# Designing an antibody Fv against a Rhodoluna protein

The target is an unannotated protein from Rhodoluna.

Target sequence: MSKPSVLFICVHNAGKSQTAEALMKHLVGDEITVYSAGTGPDEKLAADAVLALAEIGVEVTDQFPKAIDEAILKSVDRVVILGDQAKVESIEGMKAEIETWLIIEPKEMGIQGEQRAAMVRDEILERVEQLAEELLG

Starting Fv, numbered sequentially along each chain: VH: QITLKESGPTLVKPTQTLTLTCTVSGFSLRYFDVNWIRQPPGKALEWLGVIRVVRGPLYNAAFMSRLTITKDNSKNQVVLTMNNMDPVDTATYYCARSVGGGTKMVFAYWGQGTLVTVSS VL: DIQMTQSPSSLSASVGDRVTITCKASQDISDELAWYQQKPGKAPKLLIYDASTRYTGVPDRFSGSGYGTDFTFTISSLQPEDIATYFCQQYYSTPLTFGQGTKLEIK

This is the structural model for those sequences.
């Protein structure tokens, strides 16, 4: 049986998609091959996202912002865009249809401070847990 | 500070059902799996099973016909239930958490253990 | 199930001695092997994982090596507080299995 695989995408690959990658690796280890990428990657990870993960005992190692690799996009079992800002076109030969997870935006709700990153982390965790269940099923 | 603590100690009679509660602190069951491991007097440790964040419980096949592991995240509790206890089930029972997440099941955090004695 | 066989079953040594304990897996487990110390009436204490990685706070005199089926745990210079039972654990596959232990005594 081939190992399941997923690509998480956002714009900067600094916060949301990195959080999804870190959380899935934490929950299921190497039972799922996990990638993340951005449509316009930043230079470094978002500090608030890293701190929010550390608060629950999840360390981020060997992760960095990077652009979408077309070979990975073609080969993974699931492709997930986090939020509504990243635009990704399907390409010939893809195995997966592109999915979108609409993730809460606490700043649009007037929520400030470290609570924001924790709220985003927790919603991503719920979605990642469900996806892991589906993939390992 | 990460802690786990088993209820007990417990005396049960043969054929009765054992129920043990592991109460955790310093981490959340929302993010981490918890394992049950027992040690009969003078013998090797035996892994009983794990209650996972993803996919729920996984049991050692040797015990799975009479073993149930459940949890309540809001109460920070993991519950082991084992039916049809026999004197050979006399052991110290531990709950334990791995070093980190994922499937690397290496246990850095252990409860103090609870003695379960099965006798008539 | 993967069986873990330790040798020796017991060992007596002097303070300052080099102590070696071996663990053999019934099948290839890569490096997914941990070593624990257990004192009477206490929960096990993790010393080594991934065959050779020392857990946080574990003294340098404890080390491990091996890959595949044959693993070695070493105490480079035995100390009085090292009196305990030592055992290995594989985490390559479930059910997780443990060695029967090596009881270490000081002469």
């Amino acid at each position: 049986m081939s190992k399941p695989s997923v690509l998480f995408i956002c714009v900067h690959n600094a916060g949301k998609s990195q959080t999804a990658e870190a959380l899935m690796k934490h929950l299921v280890g190497d039972e799922i091959t996990v990638y993340s990428a951005g449509t316009g990657p930043d230079e470094k990870l978002a500090a608030d996202a890293v701190l929010a993960l550390a608060e629950i005992g999840v360390e981020v190692t060997d992760q960095f912002p990077k652009a979408i690799d077309e070979a990975i996009l073609k080969s993974v079992d699931r492709v997930v865009i986090l939020g509504d800002q990243a635009k990704v076109e399907s390409i010939e030969g893809m195995k997966a249809e592109i999915e979108t997870w609409l993730i809460i935006e606490p700043k649009e709700m007037g929520i400030q401070g470290e609570q924001r990153a924790a709220m985003v982390r927790d919603e991503i965790l719920e979605r990642v847990e469900q996806l892991a269940e589906e993939l390992l099923g | 500070q990460i802690t786990l603590k088993e209820s007990g100690p417990t005396l049960v009679k043969p054929t009765q059902t054992l129920t043990l509660t592991c109460t955790v602190s310093g981490f959340s069951l929302r993010y981490f799996d918890v394992n049950w491991i027992r040690q009969p007097p003078g013998k090797a440790l035996e892994w009983l099973g794990v209650i996972r964040v993803v996919r729920g419980p996984l049991y050692n096949a040797a015990f799975m016909s009479r073993l149930t592991i459940t949890k309540d995240n809001s109460k920070n509790q993991v519950v082991l239930t084992m039916n049809n206890m026999d004197p050979v089930d006399t052991a110290t029972y531990y709950c334990a958490r791995s070093v980190g997440g994922g499937t690397k099941m290496v246990f850095a955090y252990w409860g103090q253990g609870t003695l379960v004695t099965v006798s008539s | 199930d993967i069986q873990m066989t330790q040798s020796p079953s017991s060992l007596s040594a002097s303070v300052g001695d080099r102590v070696t304990i071996t663990c053999k897996a019934s099948q290839d487990i890569s490096d997914e092997l941990a070593w624990y110390q257990q004192k009477p009436g206490k929960a096990p204490k993790l010393l080594i994982y991934d065959a050779s990685t020392r857990y946080t706070g574990v003294p340098d005199r404890f080390s491990g090596s091996g890959y595949g089926t044959d693993f070695t745990f070493t105490i480079s210079s035995l100390q009085p507080e090292d009196i305990a039972t030592y055992f290995c654990q594989q985490y390559y596959s479930t059910p997780l299995t443990f060695g029967q232990g090596t009881k270490l005594e000081i002469k």

All structures and changes in binding described here are computed predictions, not experimental observations.

## The heavy-chain loops CDR-H1 and CDR-H2

With the starting Fv as the template, the design to beat, what do heavy-chain F32V and R55G do together?

Result: The variant scores far below the template. Heavy-chain F32 rests against target H26 and G57, while heavy-chain R55 forms a salt bridge with target E31, a backbone hydrogen bond to E133 and a packing contact with L136. Both changes remove much of a contacting side chain, but the variant cannot be placed reliably on the target, and neither can be blamed alone.

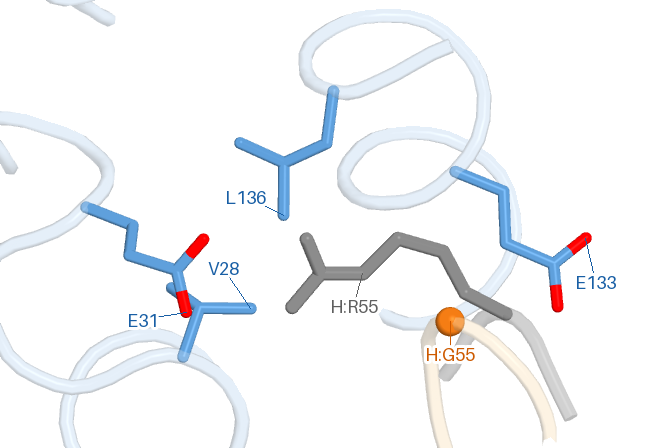
Heavy-chain R55G, with the old side chain in gray, the new residue in orange and target V28, E31, E133 and L136 in blue. Throughout, dashed lines are the polar contacts of just the one model drawn; the discussion ignores those that don't recur across predictions.

How does heavy-chain R55Y fare on its own?

Result: It is predicted to bind far worse, and no dependable binding geometry emerges. Tyrosine is large but uncharged, so a likely cause is the loss of the salt bridge to target E31.

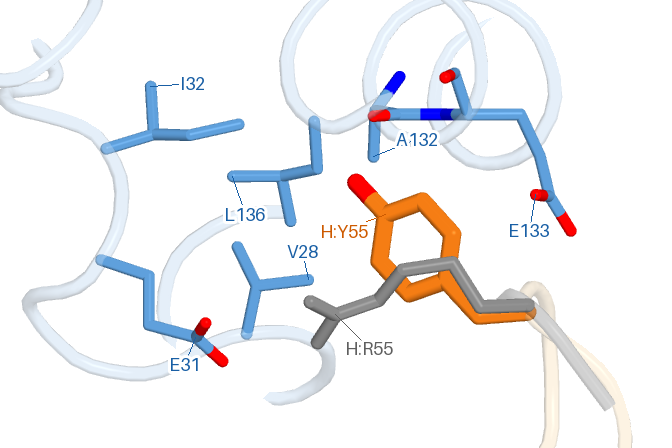
Heavy-chain R55Y, overlaid on the template's pose, near target E31, E133 and L136.

What follows from pairing heavy-chain R30S with V53A?

Result: The pair is predicted to be very harmful. In the template, heavy-chain R30 lies against target L125 and pairs with the charge of E129, while heavy-chain V53 touches target L27. The variant's placement is uncertain, and the missing charge, the reduced nonpolar surface or both could be responsible.

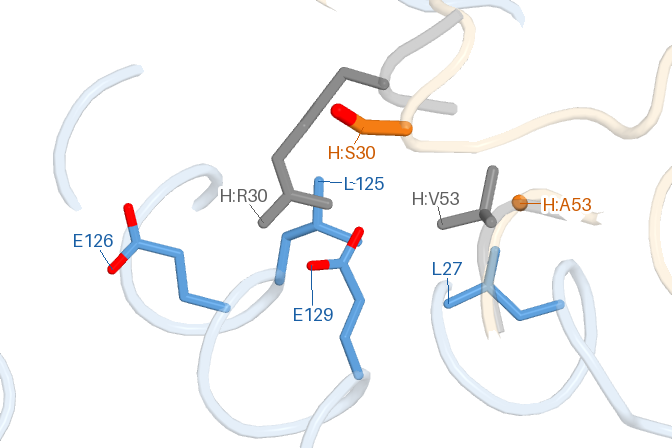
Heavy-chain R30S and V53A with target L27, L125, E126 and E129.

What is the effect of heavy-chain F32N?

Result: This variant scores far below the template. The phenyl ring covers target H26 and G57, and a small polar amide probably cannot replace that broad surface, although the new contacts cannot be modelled with confidence.

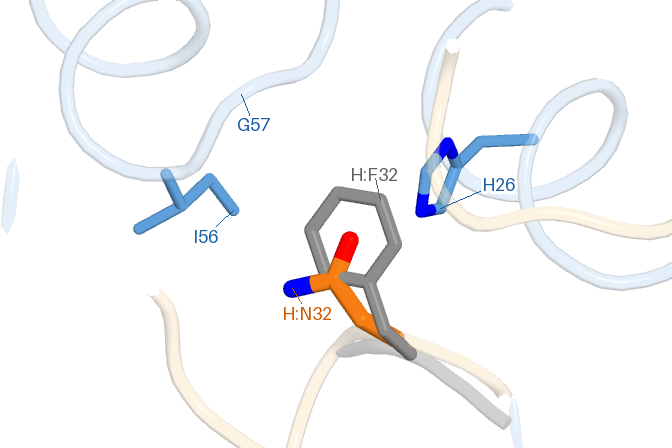
Heavy-chain F32N beside target H26, I56 and G57.

How does heavy-chain R55K compare with the template?

Result: It is predicted to bind far worse, with no well-defined position on the target. Lysine keeps the positive charge, so charge alone seems insufficient. Arginine's longer reach and flat, branched tip may be what let it engage target E31 while lying against L136.

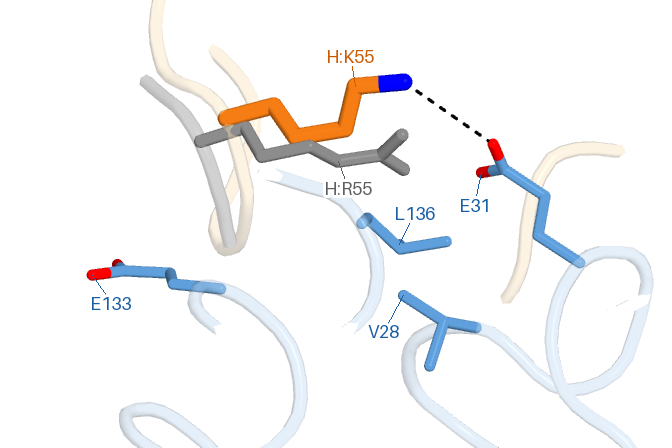
Heavy-chain R55K among target V28, E31, E133 and L136.

What does heavy-chain F32Y do?

Result: The change is predicted to be harmless, scoring about level with the template, and is not carried forward. The ring still meets target H26, and hydrogen bonds to the backbone of target I56 and G57 replace the packing on G57. Set beside the asparagine variant, this suggests that the ring is what matters.

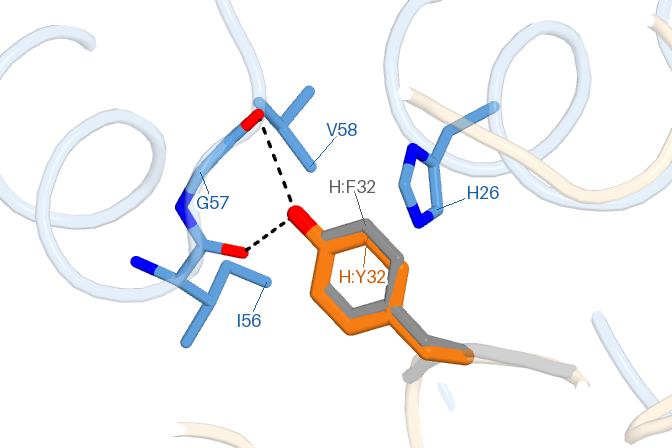
Heavy-chain F32Y next to target H26, I56, G57 and V58.

What happens when heavy-chain V53S accompanies R55S?

Result: Together they are predicted to be very harmful, and the complex has no trustworthy arrangement. Serine offers little nonpolar surface for target L27 and no charge for target E31, so either change could contribute.

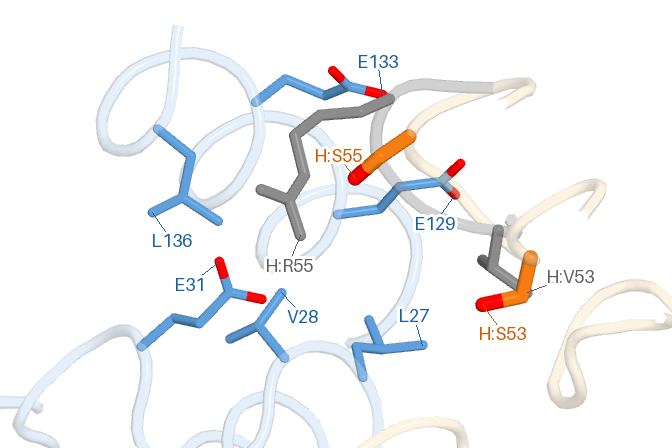
Heavy-chain V53S and R55S, overlaid on the template's pose, with target L27, E31, E129 and L136.

Where does heavy-chain R30W stand against the template?

Result: It scores below the template. Tryptophan only grazes target E129, giving up arginine's salt bridge there and its contact with target L125. Bulk appears to be a poor substitute for a positive charge beside this glutamate.

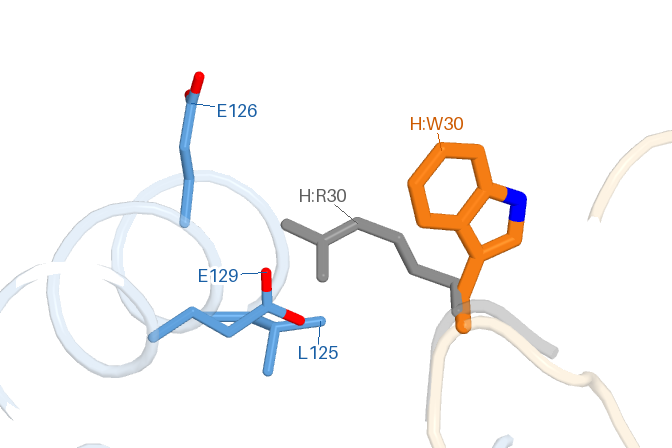
Heavy-chain R30W near target L125, E126 and E129.

How does the design respond to heavy-chain V53P?

Result: The variant is predicted to bind far worse. Valine sits against target L27, whereas the proline variant cannot be positioned with any certainty. Proline restricts the backbone and lacks an amide hydrogen, so it may distort the loop that also carries heavy-chain V54 and R55.

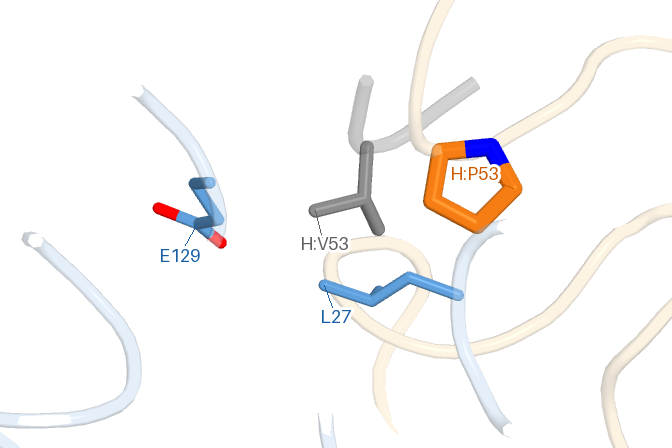
Heavy-chain V53P with target L27 and E129.

What comes of combining heavy-chain V53R and R55Y?

Result: The combination scores far below the template and yields no reliable complex. It puts a charge where valine meets target L27 and removes the partner of target E31. Since R55Y alone is already predicted to be very harmful, the effect of V53R is unknown, except that it provides no rescue.

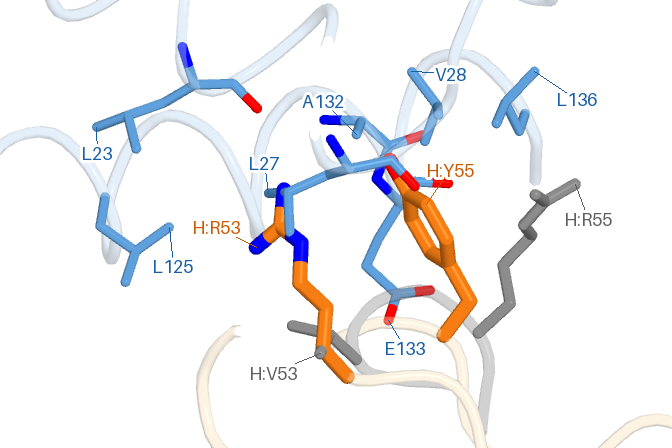
Heavy-chain V53R and R55Y, overlaid on the template's pose, near target L27, V28, E133 and L136.

## The surface around target H26

What is the outcome of heavy-chain Y31I?

Result: The variant is predicted to bind better and becomes the template. Isoleucine keeps the backbone hydrogen bond to target H26 and the packing against target I56 and L125, and now packs against H26 too. Tyrosine's hydrogen bond to target D122 disappears, as does the contact between heavy-chain R30 and target L125. A compact, branched hydrophobic group seems to fit this patch well enough to outweigh both losses.

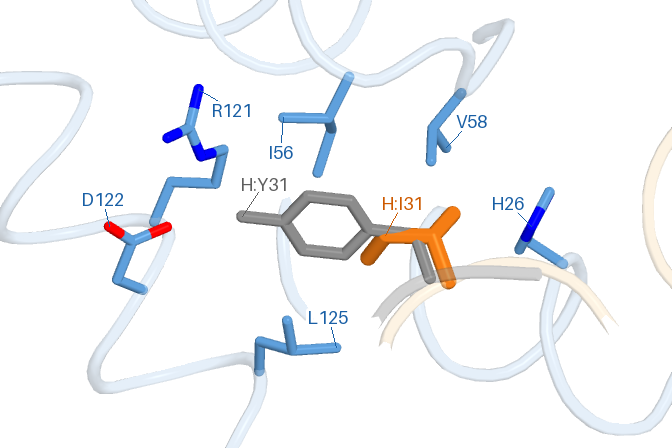
Heavy-chain Y31I among target H26, I56, D122 and L125.

How do heavy-chain I31E and G102I fare together?

Result: They are predicted to be very harmful, leaving the binding geometry unresolved. In the template, both positions hydrogen-bond to target H26 through their backbones. Glutamate may be costly beside the nonpolar target I56 and L125, and isoleucine may crowd or strain the CDR-H3 loop, but this variant cannot separate the two effects.

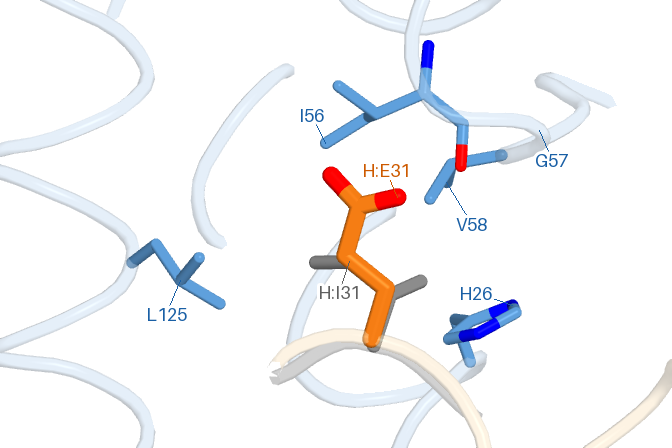
Heavy-chain I31E, overlaid on the template's pose, with target H26, I56 and L125.

What do heavy-chain F32W and light-chain L96P do as a pair?

Result: The pair is predicted to be helpful, and both changes enter the template. Tryptophan preserves the packing against target H26 and G57 and adds a hydrogen bond to the backbone of target I56, which its ring NH can donate. Light-chain position 96 has no lasting contact with the target before or after. The contacts point toward tryptophan, but neither change is tested alone, and proline could act indirectly.

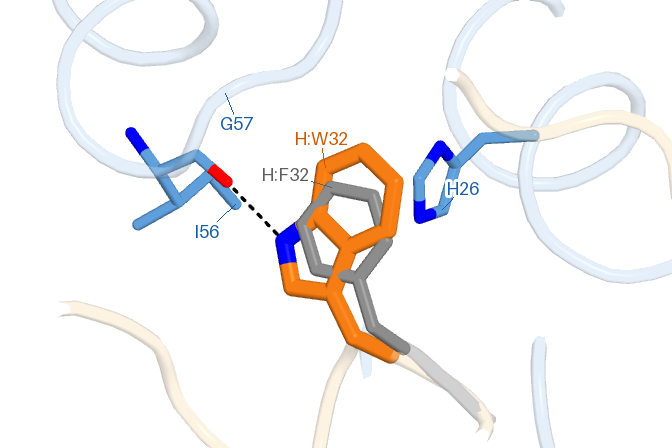
Heavy-chain F32W beside target H26, I56 and G57.

## The heavy-chain loops CDR-H2 and CDR-H3

On this template, what does heavy-chain R55S do alone?

Result: It is predicted to bind far worse. Serine merely brushes target E31 and L136, and both the salt bridge and the backbone hydrogen bond to target E133 are gone. Heavy-chain V53 also loses a contact it has with target E129 in the template, which suggests that arginine helps seat the whole loop.

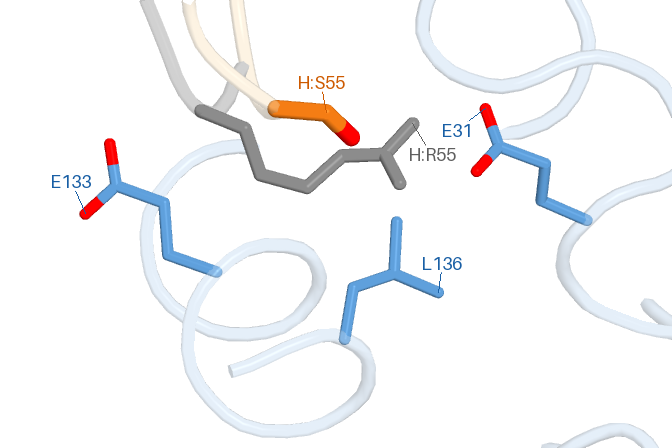
Heavy-chain R55S with target E31, E133 and L136.

How does heavy-chain G102N compare?

Result: It scores above the template and takes its place. The backbone-to-backbone hydrogen bond with target H26 survives, and the new side chain lies against target L27. The gain plausibly comes from covering surface that glycine cannot reach.

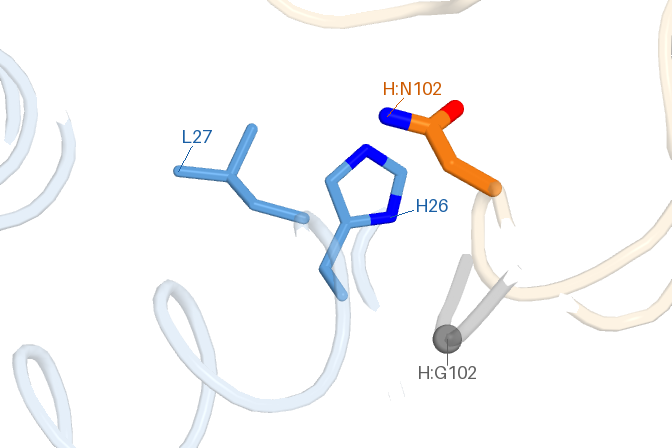
Heavy-chain G102N near target H26 and L27, with the earlier binder overlaid on the variant's pose.

What is the effect of heavy-chain T103L?

Result: The change is predicted to be harmful. Threonine in the template nestles against target V28 and G29, but leucine makes no consistent contact, and heavy-chain N102 loses its backbone hydrogen bond to target H26. The larger side chain may push the loop out of position.

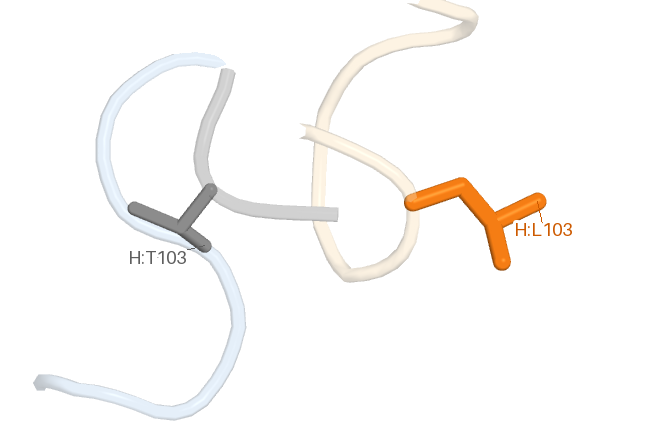
Heavy-chain T103L, with the earlier binder overlaid on the variant's pose.

What happens with heavy-chain V54I and N102S together?

Result: This variant scores far below the template. Isoleucine keeps valine's contacts with target V28, A132 and E133 but trades L27 for E129, while serine retains asparagine's contacts with target H26 and L27. Elsewhere, heavy-chain V53 parts from target E129, heavy-chain R55 loses its backbone hydrogen bond to target E133, and heavy-chain T103 leaves target V28. Extra bulk at position 54 may shift both loops, though the serine cannot be ruled out as a cause.

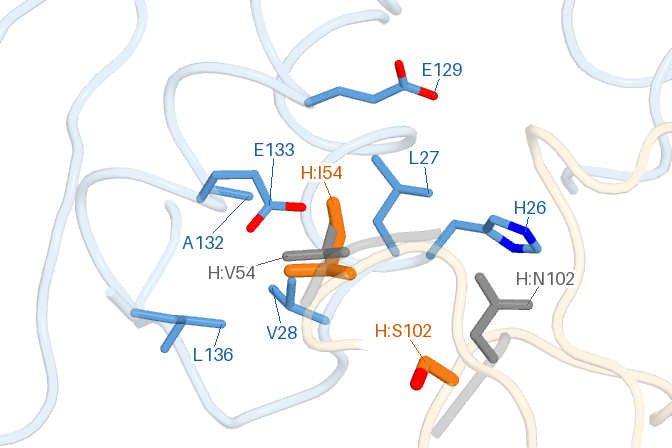
Heavy-chain V54I and N102S with target H26, L27, V28, E129, A132 and E133.

## The whole interface

The best design carries heavy-chain Y31I, F32W and G102N with light-chain L96P. It is predicted to bind far better than the starting Fv, and its interface is modelled with confidence.

Final sequence: VH: QITLKESGPTLVKPTQTLTLTCTVSGFSLRIWDVNWIRQPPGKALEWLGVIRVVRGPLYNAAFMSRLTITKDNSKNQVVLTMNNMDPVDTATYYCARSVGGNTKMVFAYWGQGTLVTVSS VL: DIQMTQSPSSLSASVGDRVTITCKASQDISDELAWYQQKPGKAPKLLIYDASTRYTGVPDRFSGSGYGTDFTFTISSLQPEDIATYFCQQYYSTPPTFGQGTKLEIK

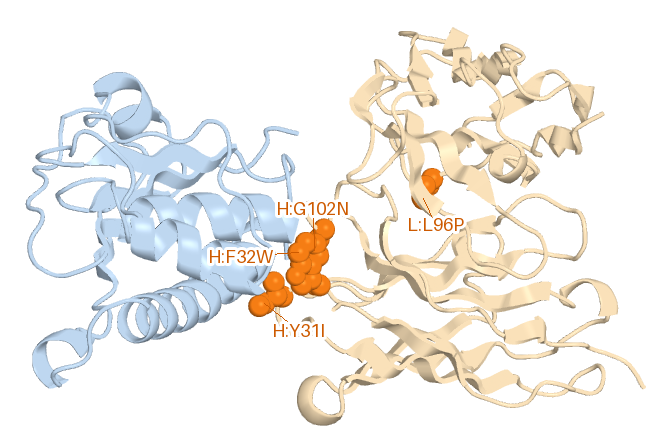
The final complex, with the target in pale blue, the binder in pale orange and side chains that differ from the start as orange spheres.

The predictions favor an interface carried by the heavy-chain loops. In CDR-H1, they favor a branched hydrophobic residue at position 31, facing target H26, I56 and L125, and an aromatic ring at position 32, over target H26 and G57. Phenylalanine and tyrosine fare about equally at 32, and tryptophan is predicted to be helpful alongside light-chain L96P.

In CDR-H2, the clearest preference is for arginine at position 55, opposite target E31 and L136. Every replacement tried is predicted to be very harmful, even lysine. The valines at heavy-chain 53 and 54 supply compact nonpolar surface around target L27 and V28, and no variant that alters either scores as well as its template.

In CDR-H3, the predictions favor asparagine over glycine at position 102, adding contact with target L27 while keeping the backbone bond to H26, and threonine over leucine at 103, beside target V28 and G29.

Along the heavy chain, they argue against giving up R55, replacing the ring at 32 with a small side chain, or placing proline at 53 or tryptophan at 30. Glutamate at 31 and extra bulk at 54 are also suspect, though each appears only with a second change. Overall, the predictions favor changes that add close contact around target H26, L27 and I56 while leaving the backbone hydrogen bonds and the salt bridge to target E31 intact.